Changes to a Minibinder on the Strand Face of an ImmA/IrrE Family Metallo-Endopeptidase

The surface that the binder covers is largely greasy: two stretches of β-strand rich in valine, isoleucine and glycine, edged by loops that supply methionine, arginine and asparagine. It belongs to an ImmA/IrrE family metallo-endopeptidase from Holophagaceae, and the chain shown may be one domain of a longer protein. Both the structures and the changes in binding described here are computed, by a model that judges predicted interfaces; none is measured.

Target sequence: MQNPDWFGNSYPDFHTMLGLAEENRIGVGFADVPFGLYYPNIMGVRVIVIPNGVSPLMRIWALAHELGHAFQHSGAKGSLSYRKEEVQASRWAAQALIPIQRICMYQNASIDAFIGALSAHYEDIPFEDCPARDLAASIAKYRLSALAQEVA

Starting binder, a minibinder of 69 residues: SKFFFDFKFSNKEEIKEAARRLAERFGPDTEESKELKELLEKADKEGDDQEVNNKILAFIIYFWFLLNQ

In silico complex, binder last:
């Protein structure tokens, strides 16, 4: 499975991410679950479950993370450990949500710059400590981690 | 729209009933229905294990995905 043409070049919205799942024949549903779920093989189909009742940032992050499992082939034969697969999925998701080219052109590849990008495109992120900022900081940390791999 | 279907089940019995109805639409002799039947039997035997219930949800999504191909 190849990454989509927009990957790393523009900011996708939730509809775009659902379209990506459809194009790749991945089943997606919404349910009262505490977090996103990924099943690599339900009768030969990859299936994603997205939690109901979560913030806009959490909702797109959950979908991006589970798509990261799909695109990184989580659960495949000879696969990495669970922890490594989670890191890979999160890095993929952070790359999907935060294209770096405009930010790098201004030499502003930092945690704060990435939180700013999330706030501008997905959900207003308060300056004070709160769960929304904790999530944004976590995504930004994965984005910075992915940047190290891109420039190596 | 059909990928946005929101599963609002009040309890585990509603999830199981939804799964049984979907299996009947695809026929009792299909491999899909046999796999789901085994999963439903496991849910009945061991009580309501969260992992088993989540997998039943995944099968419901799979069947919904097939209906909307």
């Amino acid at each position: 499975m190849q990454n989509p043409d927009w990957f790393g070049n523009s900011y996708p919205d939730f509809h775009t991410m659902l379209g990506l799942a459809e194009e790749n024949r991945i089943g997606v549903g919404f349910a009262d679950v505490p977090f996103g779920l990924y099943y690599p093989n339900i009768m030969g189909v990859r299936v994603i479950v997205i939690p109901n009742g979560v913030s806009p940032l959490m909702r797109i992050w959950a979908l991006a993370h589970e798509l990261g499992h799909a695109f990184q082939h989580s659960g495949a034969k000879g696969s990495l450990s669970y922890r490594k697969e989670e890191v890979q999925a999160s890095r993929w998701a952070a790359q999907a949500l935060i294209p770096i080219q405009r930010i790098c052109m201004y030499q502003n590849a930092s945690i704060d710059a990435f939180i700013g990008a999330l706030s501008a495109h997905y959900e207003d992120i308060p300056f004070e400590d709160c769960p929304a900022r904790d999530l944004a900081a976590s995504i930004a940390k994965y984005r910075l981690s992915a940047l190290a791999q891109e420039v190596a | 729209s059909k990928f946005f279907f929101d599963f609002k089940f009040s309890n585990k019995e509603e999830i199981k009933e939804a799964a049984r109805r979907l299996a009947e639409r695809f026929g009792p002799d299909t491999e899909e229905s046999k796999e789901l039947k085994e999963l439903l039997e496991k849910a009945d035997k061991e009580g309501d294990d969260q992992e088993v219930n989540n997998k039943i949800l995944a099968f419901i999504i799979y069947f919904w995905f097939l209906l909307n191909q």

In the starting model, the binder's third helix lies over the centre of this surface. Its Ile61 packs against the target's Gly27, Val28, Gly29, Val47 and Val49, while Phe59 and Tyr62 reach the target's Ile42 and Met43. Phe65 covers the target's Arg25, Ile26, Gly27 and Val45. Towards the other end of the helix, Asn54, Lys55 and Ala58 meet the target's Leu37, Tyr39 and Ile42. The binder's N-terminal loop runs beside the target's Phe30, and Glu32 and Glu35 of its second helix rest on the target's Met43. Each round below changes two residues of the best design so far.

1. Grafting p.Glu32Asn/p.Tyr62Phe onto the best design so far is predicted to loosen its grip on the target. Asn32 still packs on the target's Met43, and Phe62 keeps Tyr62's contacts with Ile42, Met43 and Val45. Nearby, the binder's Glu35 loses Met43. The mutations remove a negative charge and a hydroxyl, either of which may matter, but the pair cannot be separated. The starting design stands.

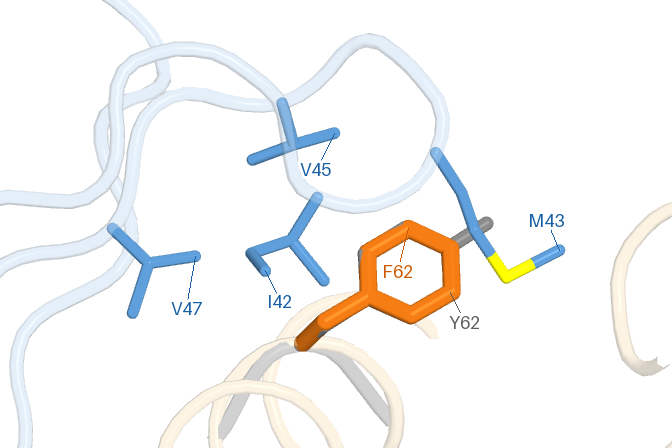
Close-up of p.Tyr62Phe, with the old side chain in gray, the new one in orange and the target's Ile42, Met43, Val45 and Val47 in blue. In every panel, a dashed line is a polar contact in that particular model; the description keeps to bonds found in a majority of the models.

2. The binder bearing p.Glu51Ser/p.Phe65Leu is expected to engage the target less tightly than the best design so far does. Position 51 grazes the target's Tyr39 before and after. Leu65 only skims Arg25, Gly27 and Val45, where Phe65 packed firmly and also covered Ile26. The smaller, non-aromatic side chain probably fills this site less well. Hydrogen bonds from the binder's Asp6 to Asn52 and from its Gln69 to Arg25 also disappear, while Ser1 gains one to the target's Glu22. The pair is dropped.

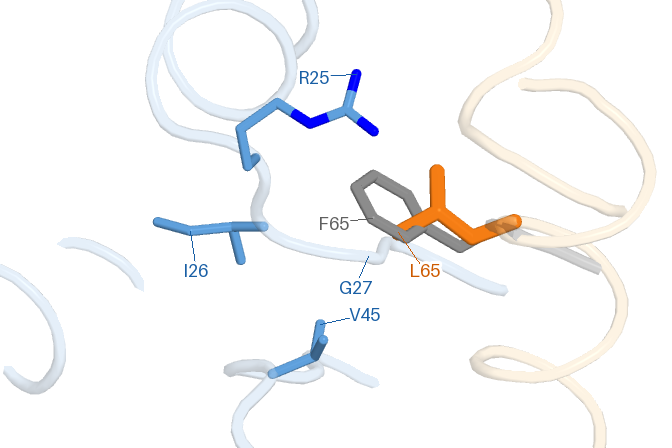
Close-up of p.Phe65Leu beside the target's Arg25, Ile26, Gly27 and Val45.

3. The complex formed by the target and the binder bearing p.Tyr62Glu/p.Gln69Asn is likely much looser than with the best design so far. Tyr62 had packed on the target's Ile42, Met43 and Val45, and Gln69 had hydrogen-bonded to Arg25; for the replacements, the model offers no placement that can be trusted. A plausible reason is that Glu62 would set a negative charge among hydrophobic side chains. The starting design remains the reference.

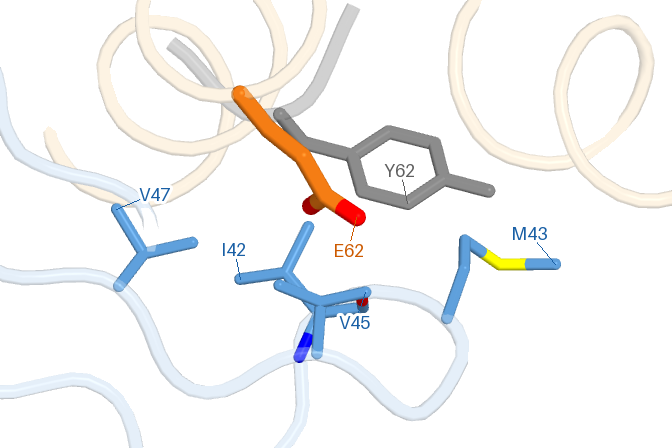
Close-up of p.Tyr62Glu, the variant laid onto the earlier design's pose, with the target's Ile42, Met43, Val45 and Val47.

4. With p.Phe4Leu/p.Phe59Val installed, the binder is predicted to prove a much inferior one. Leu4 keeps the target's Leu18 but gives up Phe30, and Val59 keeps Ile42 but gives up Met43. Both side chains are smaller than phenylalanine, which may explain the lost contacts. Other contacts rearrange, with some gained and the hydrogen bond between the binder's Asp6 and the target's Asn52 lost. Neither mutation can be blamed alone, and neither is kept.

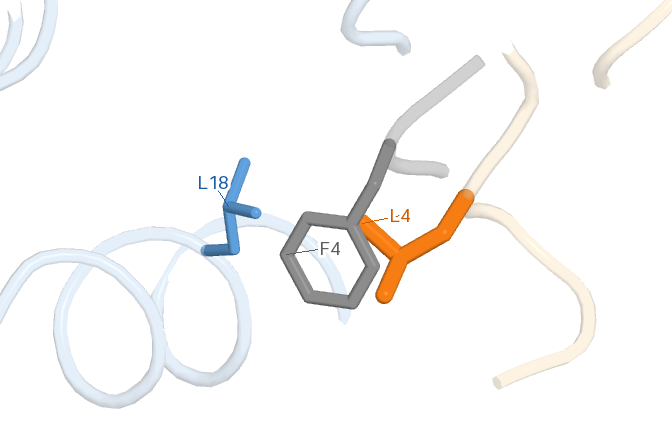
Close-up of p.Phe4Leu, the old binder laid onto the new pose, with the target's Leu18.

5. p.Phe59Tyr/p.Ile61Met in the binder, when compared with the best design so far, is predicted to produce far looser binding. Phe59 had packed on the target's Ile42 and Met43, and Ile61 on Gly27, Val28, Gly29, Val47 and Val49. The model gives neither new side chain a dependable position. Tyr59 brings a polar hydroxyl to a hydrophobic site, a possible cause, though Met61 changes the shape of the central contact in the same round. The starting design stays in place.

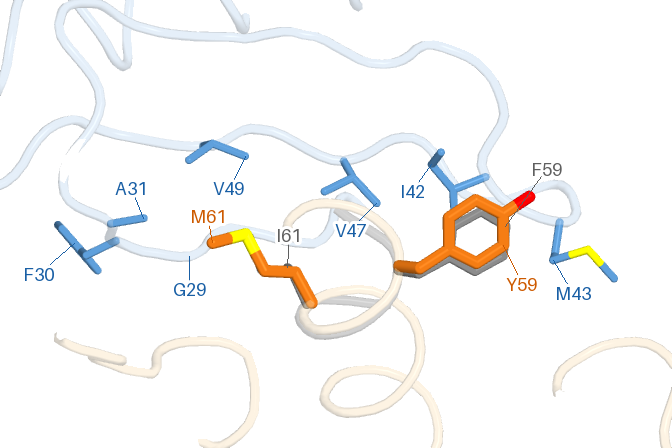
Close-up of p.Phe59Tyr and p.Ile61Met with the target's Gly29, Phe30, Ala31, Ile42, Met43, Val47 and Val49.

6. Grafting p.Phe3Leu/p.Phe5Leu onto the best design so far is predicted to leave its grip on the target about the same. At position 3, packing on the target's Glu22 weakens to a light touch. At position 5, glancing contact with Gly29 and Phe30 gives way to a backbone-to-backbone hydrogen bond with Phe30. Gln69 of the binder loses its bond to Arg25. The gain and the losses may offset one another. With no predicted advantage, the pair is not carried forward.

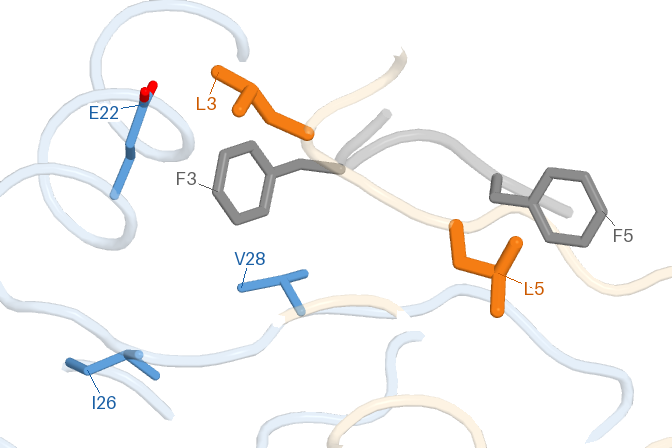
Close-up of p.Phe3Leu and p.Phe5Leu with the target's Glu22, Ile26 and Val28.

7. The binder bearing p.Phe5Ile/p.Phe7Leu is predicted to engage the target more tightly than the best design so far does. Ile5 replaces Phe5's slight contact with a backbone-to-backbone hydrogen bond to the target's Phe30. Leu7 keeps the same kind of bond that Phe7 made to Phe30, and adds packing on Ala31. Smaller hydrophobic side chains may suit this edge better, though the round does not show which mutation helps. Both are carried forward, in a new best design.

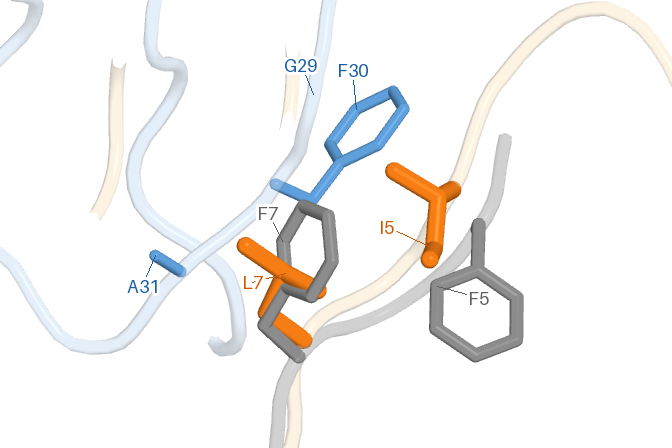
Close-up of p.Phe5Ile and p.Phe7Leu with the target's Gly29, Phe30 and Ala31.

8. The complex formed by the target and the binder bearing p.Phe59Arg/p.Phe65Tyr is likely far looser than with the best design so far. The binder shifts in its modelled pose, and neither Arg59 nor Tyr65 holds a lasting contact with the target. The packing of Phe59 on Ile42 and Met43 goes, as does that of Phe65 around Arg25 and Val45. Arginine's charge is a poor match for the hydrophobic site at position 59, a likely contributor. The design from round 7 is retained.

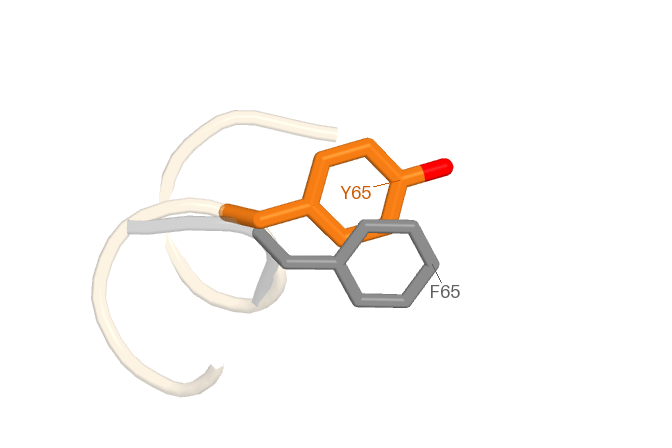
Close-up of p.Phe65Tyr, the old binder laid onto the new pose, with no target residue close enough to be drawn.

9. With p.Glu32Arg/p.Ala58Pro installed, the binder is expected to prove a far inferior one. Glu32 had packed on the target's Met43, and Ala58 on Tyr39 and Ile42; the model can no longer place either position reliably. Position 58 lies within the third helix, and proline commonly disrupts helices, so it may be a cause. The reversed charge at position 32 is a second candidate. Neither mutation is accepted.

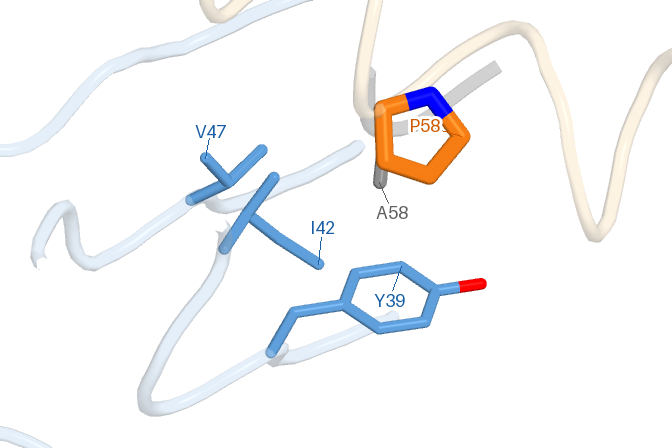
Close-up of p.Ala58Pro with the target's Tyr39, Ile42 and Val47.

10. p.Leu7Arg/p.Glu51Tyr in the binder, when compared with the best design so far, is predicted to produce much looser binding. Leu7 had packed on the target's Ala31 and shared a backbone-to-backbone hydrogen bond with Phe30; Arg7 merely brushes Phe30 and Asn52. Tyr51 loses even the faint contact that Glu51 had with Tyr39. A charged side chain in place of a hydrophobic one probably costs packing at position 7. The best design so far is unchanged.

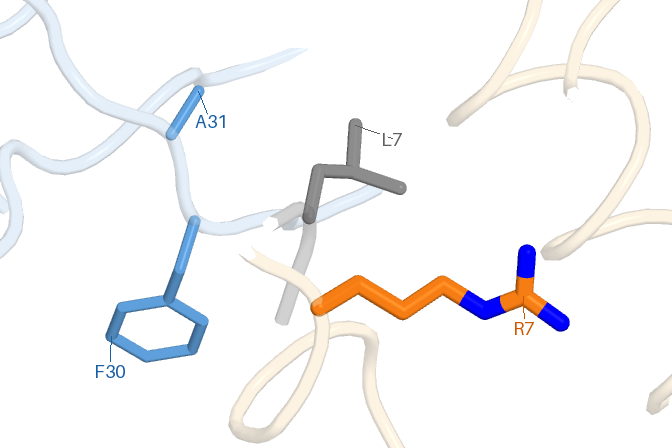
Close-up of p.Leu7Arg with the target's Phe30 and Ala31.

11. Grafting p.Glu32Asp/p.Phe59Met onto the best design so far is predicted to leave its grip on the target roughly unchanged. Asp32 still packs on the target's Met43, and Met59 still packs on Ile42 and Met43. The replacements preserve the negative charge at one site and a sizeable hydrophobic side chain at the other, which fits the small effect. They bring no predicted gain, so Glu32 and Phe59 remain.

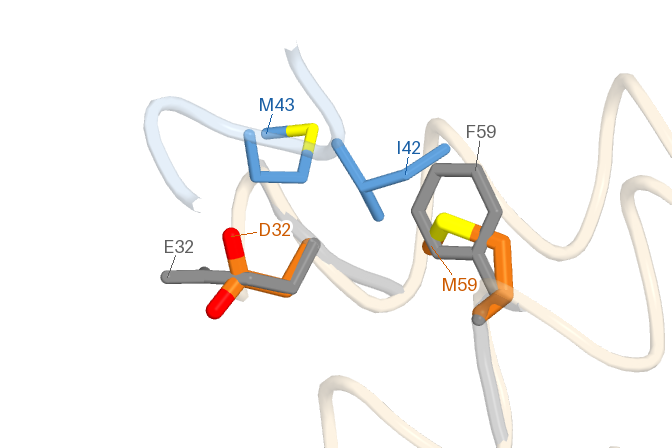
Close-up of p.Glu32Asp and p.Phe59Met with the target's Ile42 and Met43.

12. The binder bearing p.Glu51Asp/p.Ile61Phe is predicted to engage the target far less tightly than the best design so far does. Asp51 touches the target's Tyr39 as lightly as Glu51 did. Phe61 still packs on Gly29 and Val49 and reaches Phe30 and Ala31, but it loses Val28 and Val47. The bulkier ring may fit poorly at this central position. Ile61 and Glu51 are kept.

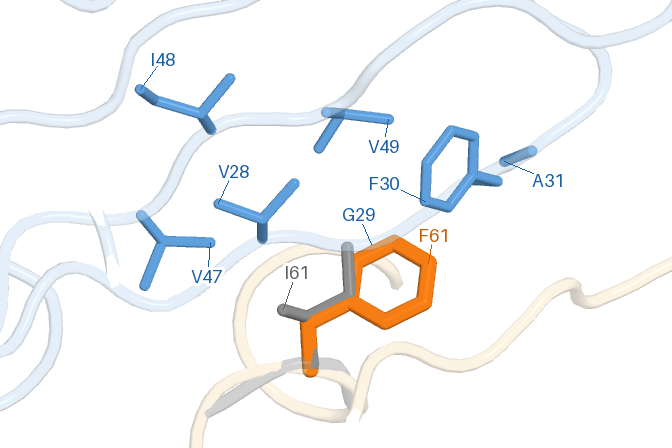
Close-up of p.Ile61Phe with the target's Val28, Gly29, Phe30, Ala31, Val47, Ile48 and Val49.

13. The complex formed by the target and the binder bearing p.Glu31Met/p.Phe65Leu is likely looser than with the best design so far. Position 31 makes only marginal contact with the target's Met43 in both designs. Leu65 again touches Arg25, Gly27 and Val45 weakly and misses Ile26, which Phe65 covered. Loss of the aromatic ring is a reasonable explanation, consistent with round 2, although each round carried a second mutation. The pair is set aside.

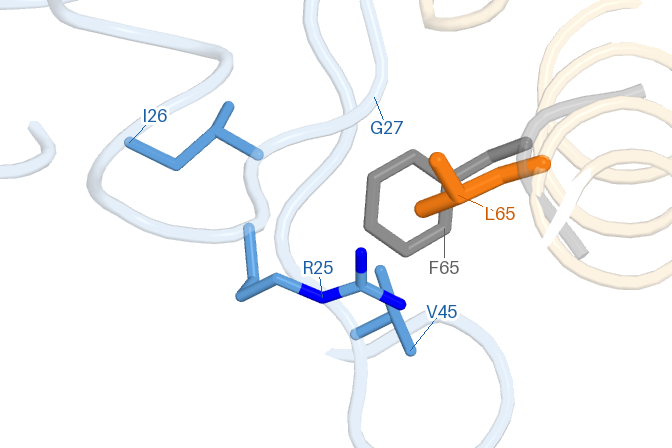
Close-up of p.Phe65Leu, here made together with p.Glu31Met, with the target's Arg25, Ile26, Gly27 and Val45.

14. With p.Leu40Val/p.Phe65Tyr installed, the binder is predicted to prove a superior one. Position 40 has no lasting contact with the target before or after. Tyr65 packs on Arg25, Gly27 and Val45, giving up only Phe65's contact with Ile26. Elsewhere, the binder's Phe3 loses Glu22 and its Ile61 loses Gly27, so the contacts alone do not account for the gain. Tyr65 does keep the aromatic ring. Both mutations enter the new best design, with their separate effects unknown.

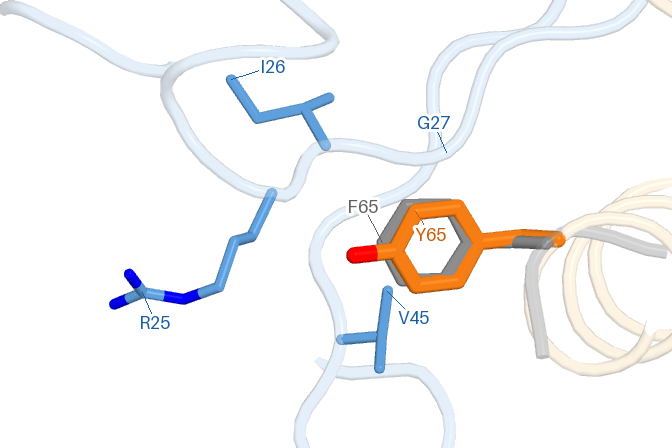
Close-up of p.Phe65Tyr with the target's Arg25, Ile26, Gly27 and Val45.

15. p.Glu32Lys/p.Ile61Phe in the binder, when compared with the best design so far, is predicted to produce far looser binding. Glu32 had packed on the target's Met43, and Ile61 on Val28, Gly29, Val47 and Val49. Neither replacement receives a credible position in the model. The larger Phe61 may again be hard to accommodate, as in round 12, but Lys32 also reverses a charge. The design from round 14 stands.

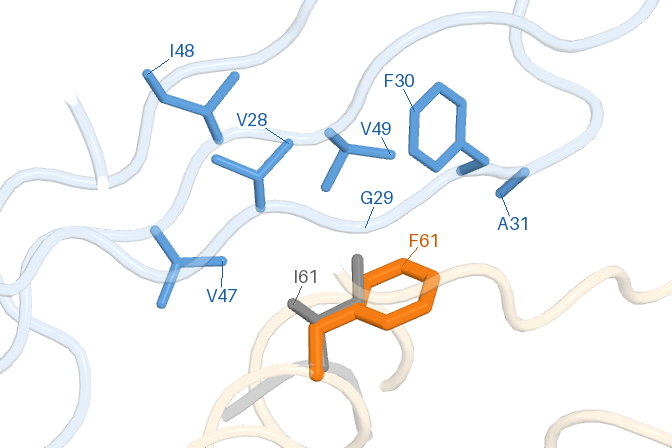
Close-up of p.Ile61Phe, here made together with p.Glu32Lys, with the target's Val28, Gly29, Phe30, Ala31, Val47, Ile48 and Val49.

16. Grafting p.Phe4Val/p.Asn54Asp onto the best design so far is predicted to leave its grip on the target about the same. Val4 packs on the target's Leu18, Val28 and Phe30, just as Phe4 did, and Asp54 stays packed on Leu37. The preserved contacts fit the result: a smaller hydrophobic residue seems sufficient at position 4. Phe4 and Asn54 nevertheless remain in the design.

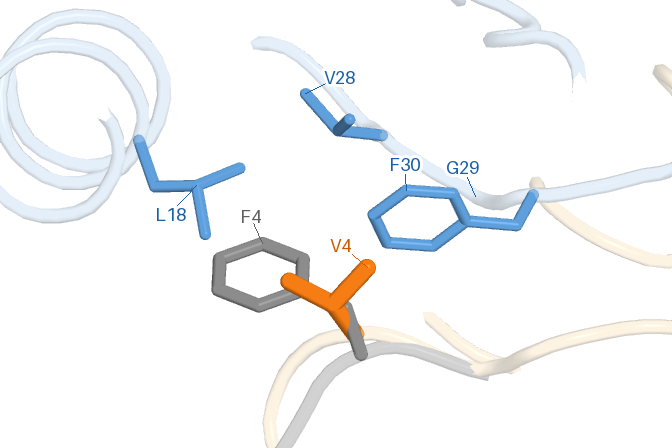
Close-up of p.Phe4Val with the target's Leu18, Val28, Gly29 and Phe30.

17. The binder bearing p.Phe3Leu/p.Asn54Ile is predicted to engage the target far less tightly than the best design so far does. Position 3 has no stable contact with the target in either design. Ile54 keeps Leu37 and adds Val33 and Tyr39, so its own contacts do not explain the drop. Elsewhere, the binder's Glu32 and Glu35 lose Met43, and its Asp6 loses the hydrogen bond to Asn52. The mutations are not adopted.

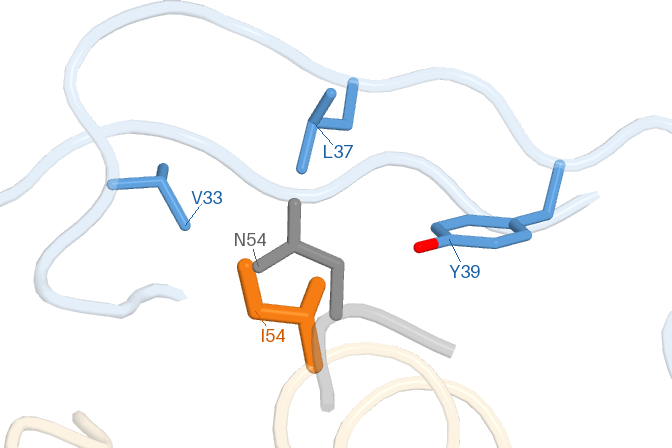
Close-up of p.Asn54Ile with the target's Val33, Leu37 and Tyr39.

18. The complex formed by the target and the binder bearing p.Glu31Pro/p.Glu38Lys is likely little different from that with the best design so far. Pro31 grazes the target's Met43 as Glu31 did, and position 38 lacks lasting contact with either residue. Both sites lie at or beyond the margin of the interface, which may be why the changes matter little. The design from round 14 is kept.

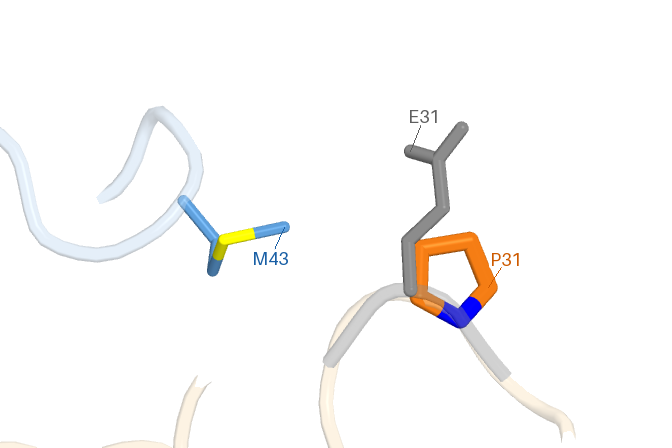
Close-up of p.Glu31Pro with the target's Met43.

The overall best design is therefore the one reached in round 14, which carries p.Phe5Ile/p.Phe7Leu/p.Leu40Val/p.Phe65Tyr relative to the start. It is predicted to bind far more tightly than the starting design.

Final binder sequence: SKFFIDLKFSNKEEIKEAARRLAERFGPDTEESKELKELVEKADKEGDDQEVNNKILAFIIYFWYLLNQ

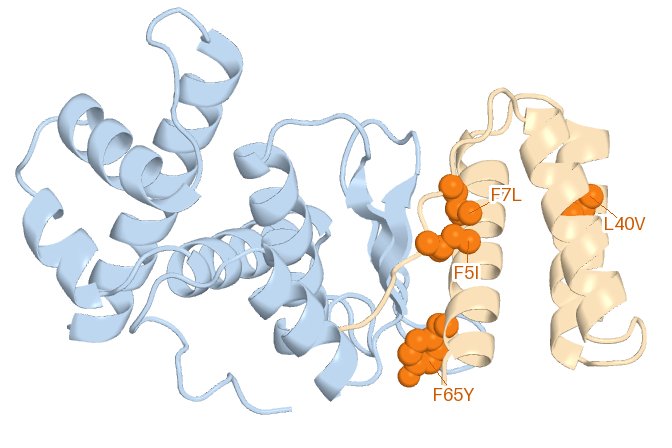
The whole final complex, with the target in pale blue, the binder in pale orange and the side chains that differ from the start as orange spheres.

What this target wants from a binder, so far as the predictions show, is a hydrophobic helix over its strands and a compact loop beside Phe30. Position 61 carries the centre, against the target's Val28, Gly29, Val47 and Val49. The predictions favor isoleucine there; methionine and phenylalanine appear only in much weaker pairs. Position 59 favors an uncharged, sizeable hydrophobic side chain, either phenylalanine or methionine, to cover Ile42 and Met43. Valine, tyrosine and arginine all fall in poor pairs. At position 62 tyrosine is the safest choice, and glutamate looks especially unsuitable.

Position 65 favors an aromatic residue beside Arg25 and Val45, with tyrosine present in the best design and leucine in two weaker ones. In the loop, isoleucine at position 5 and leucine at position 7 are favored as a pair, while arginine at position 7 is best avoided. Position 4 appears to tolerate valine. Near Met43, position 32 is safest with an acidic residue, since asparagine, lysine and arginine all occur in losing pairs. Position 54 accepts asparagine or aspartate, whereas isoleucine is doubtful despite its added contacts. Proline is a poor prospect at position 58. Because every round joined two mutations, these preferences are guides for further tests, not isolated effects.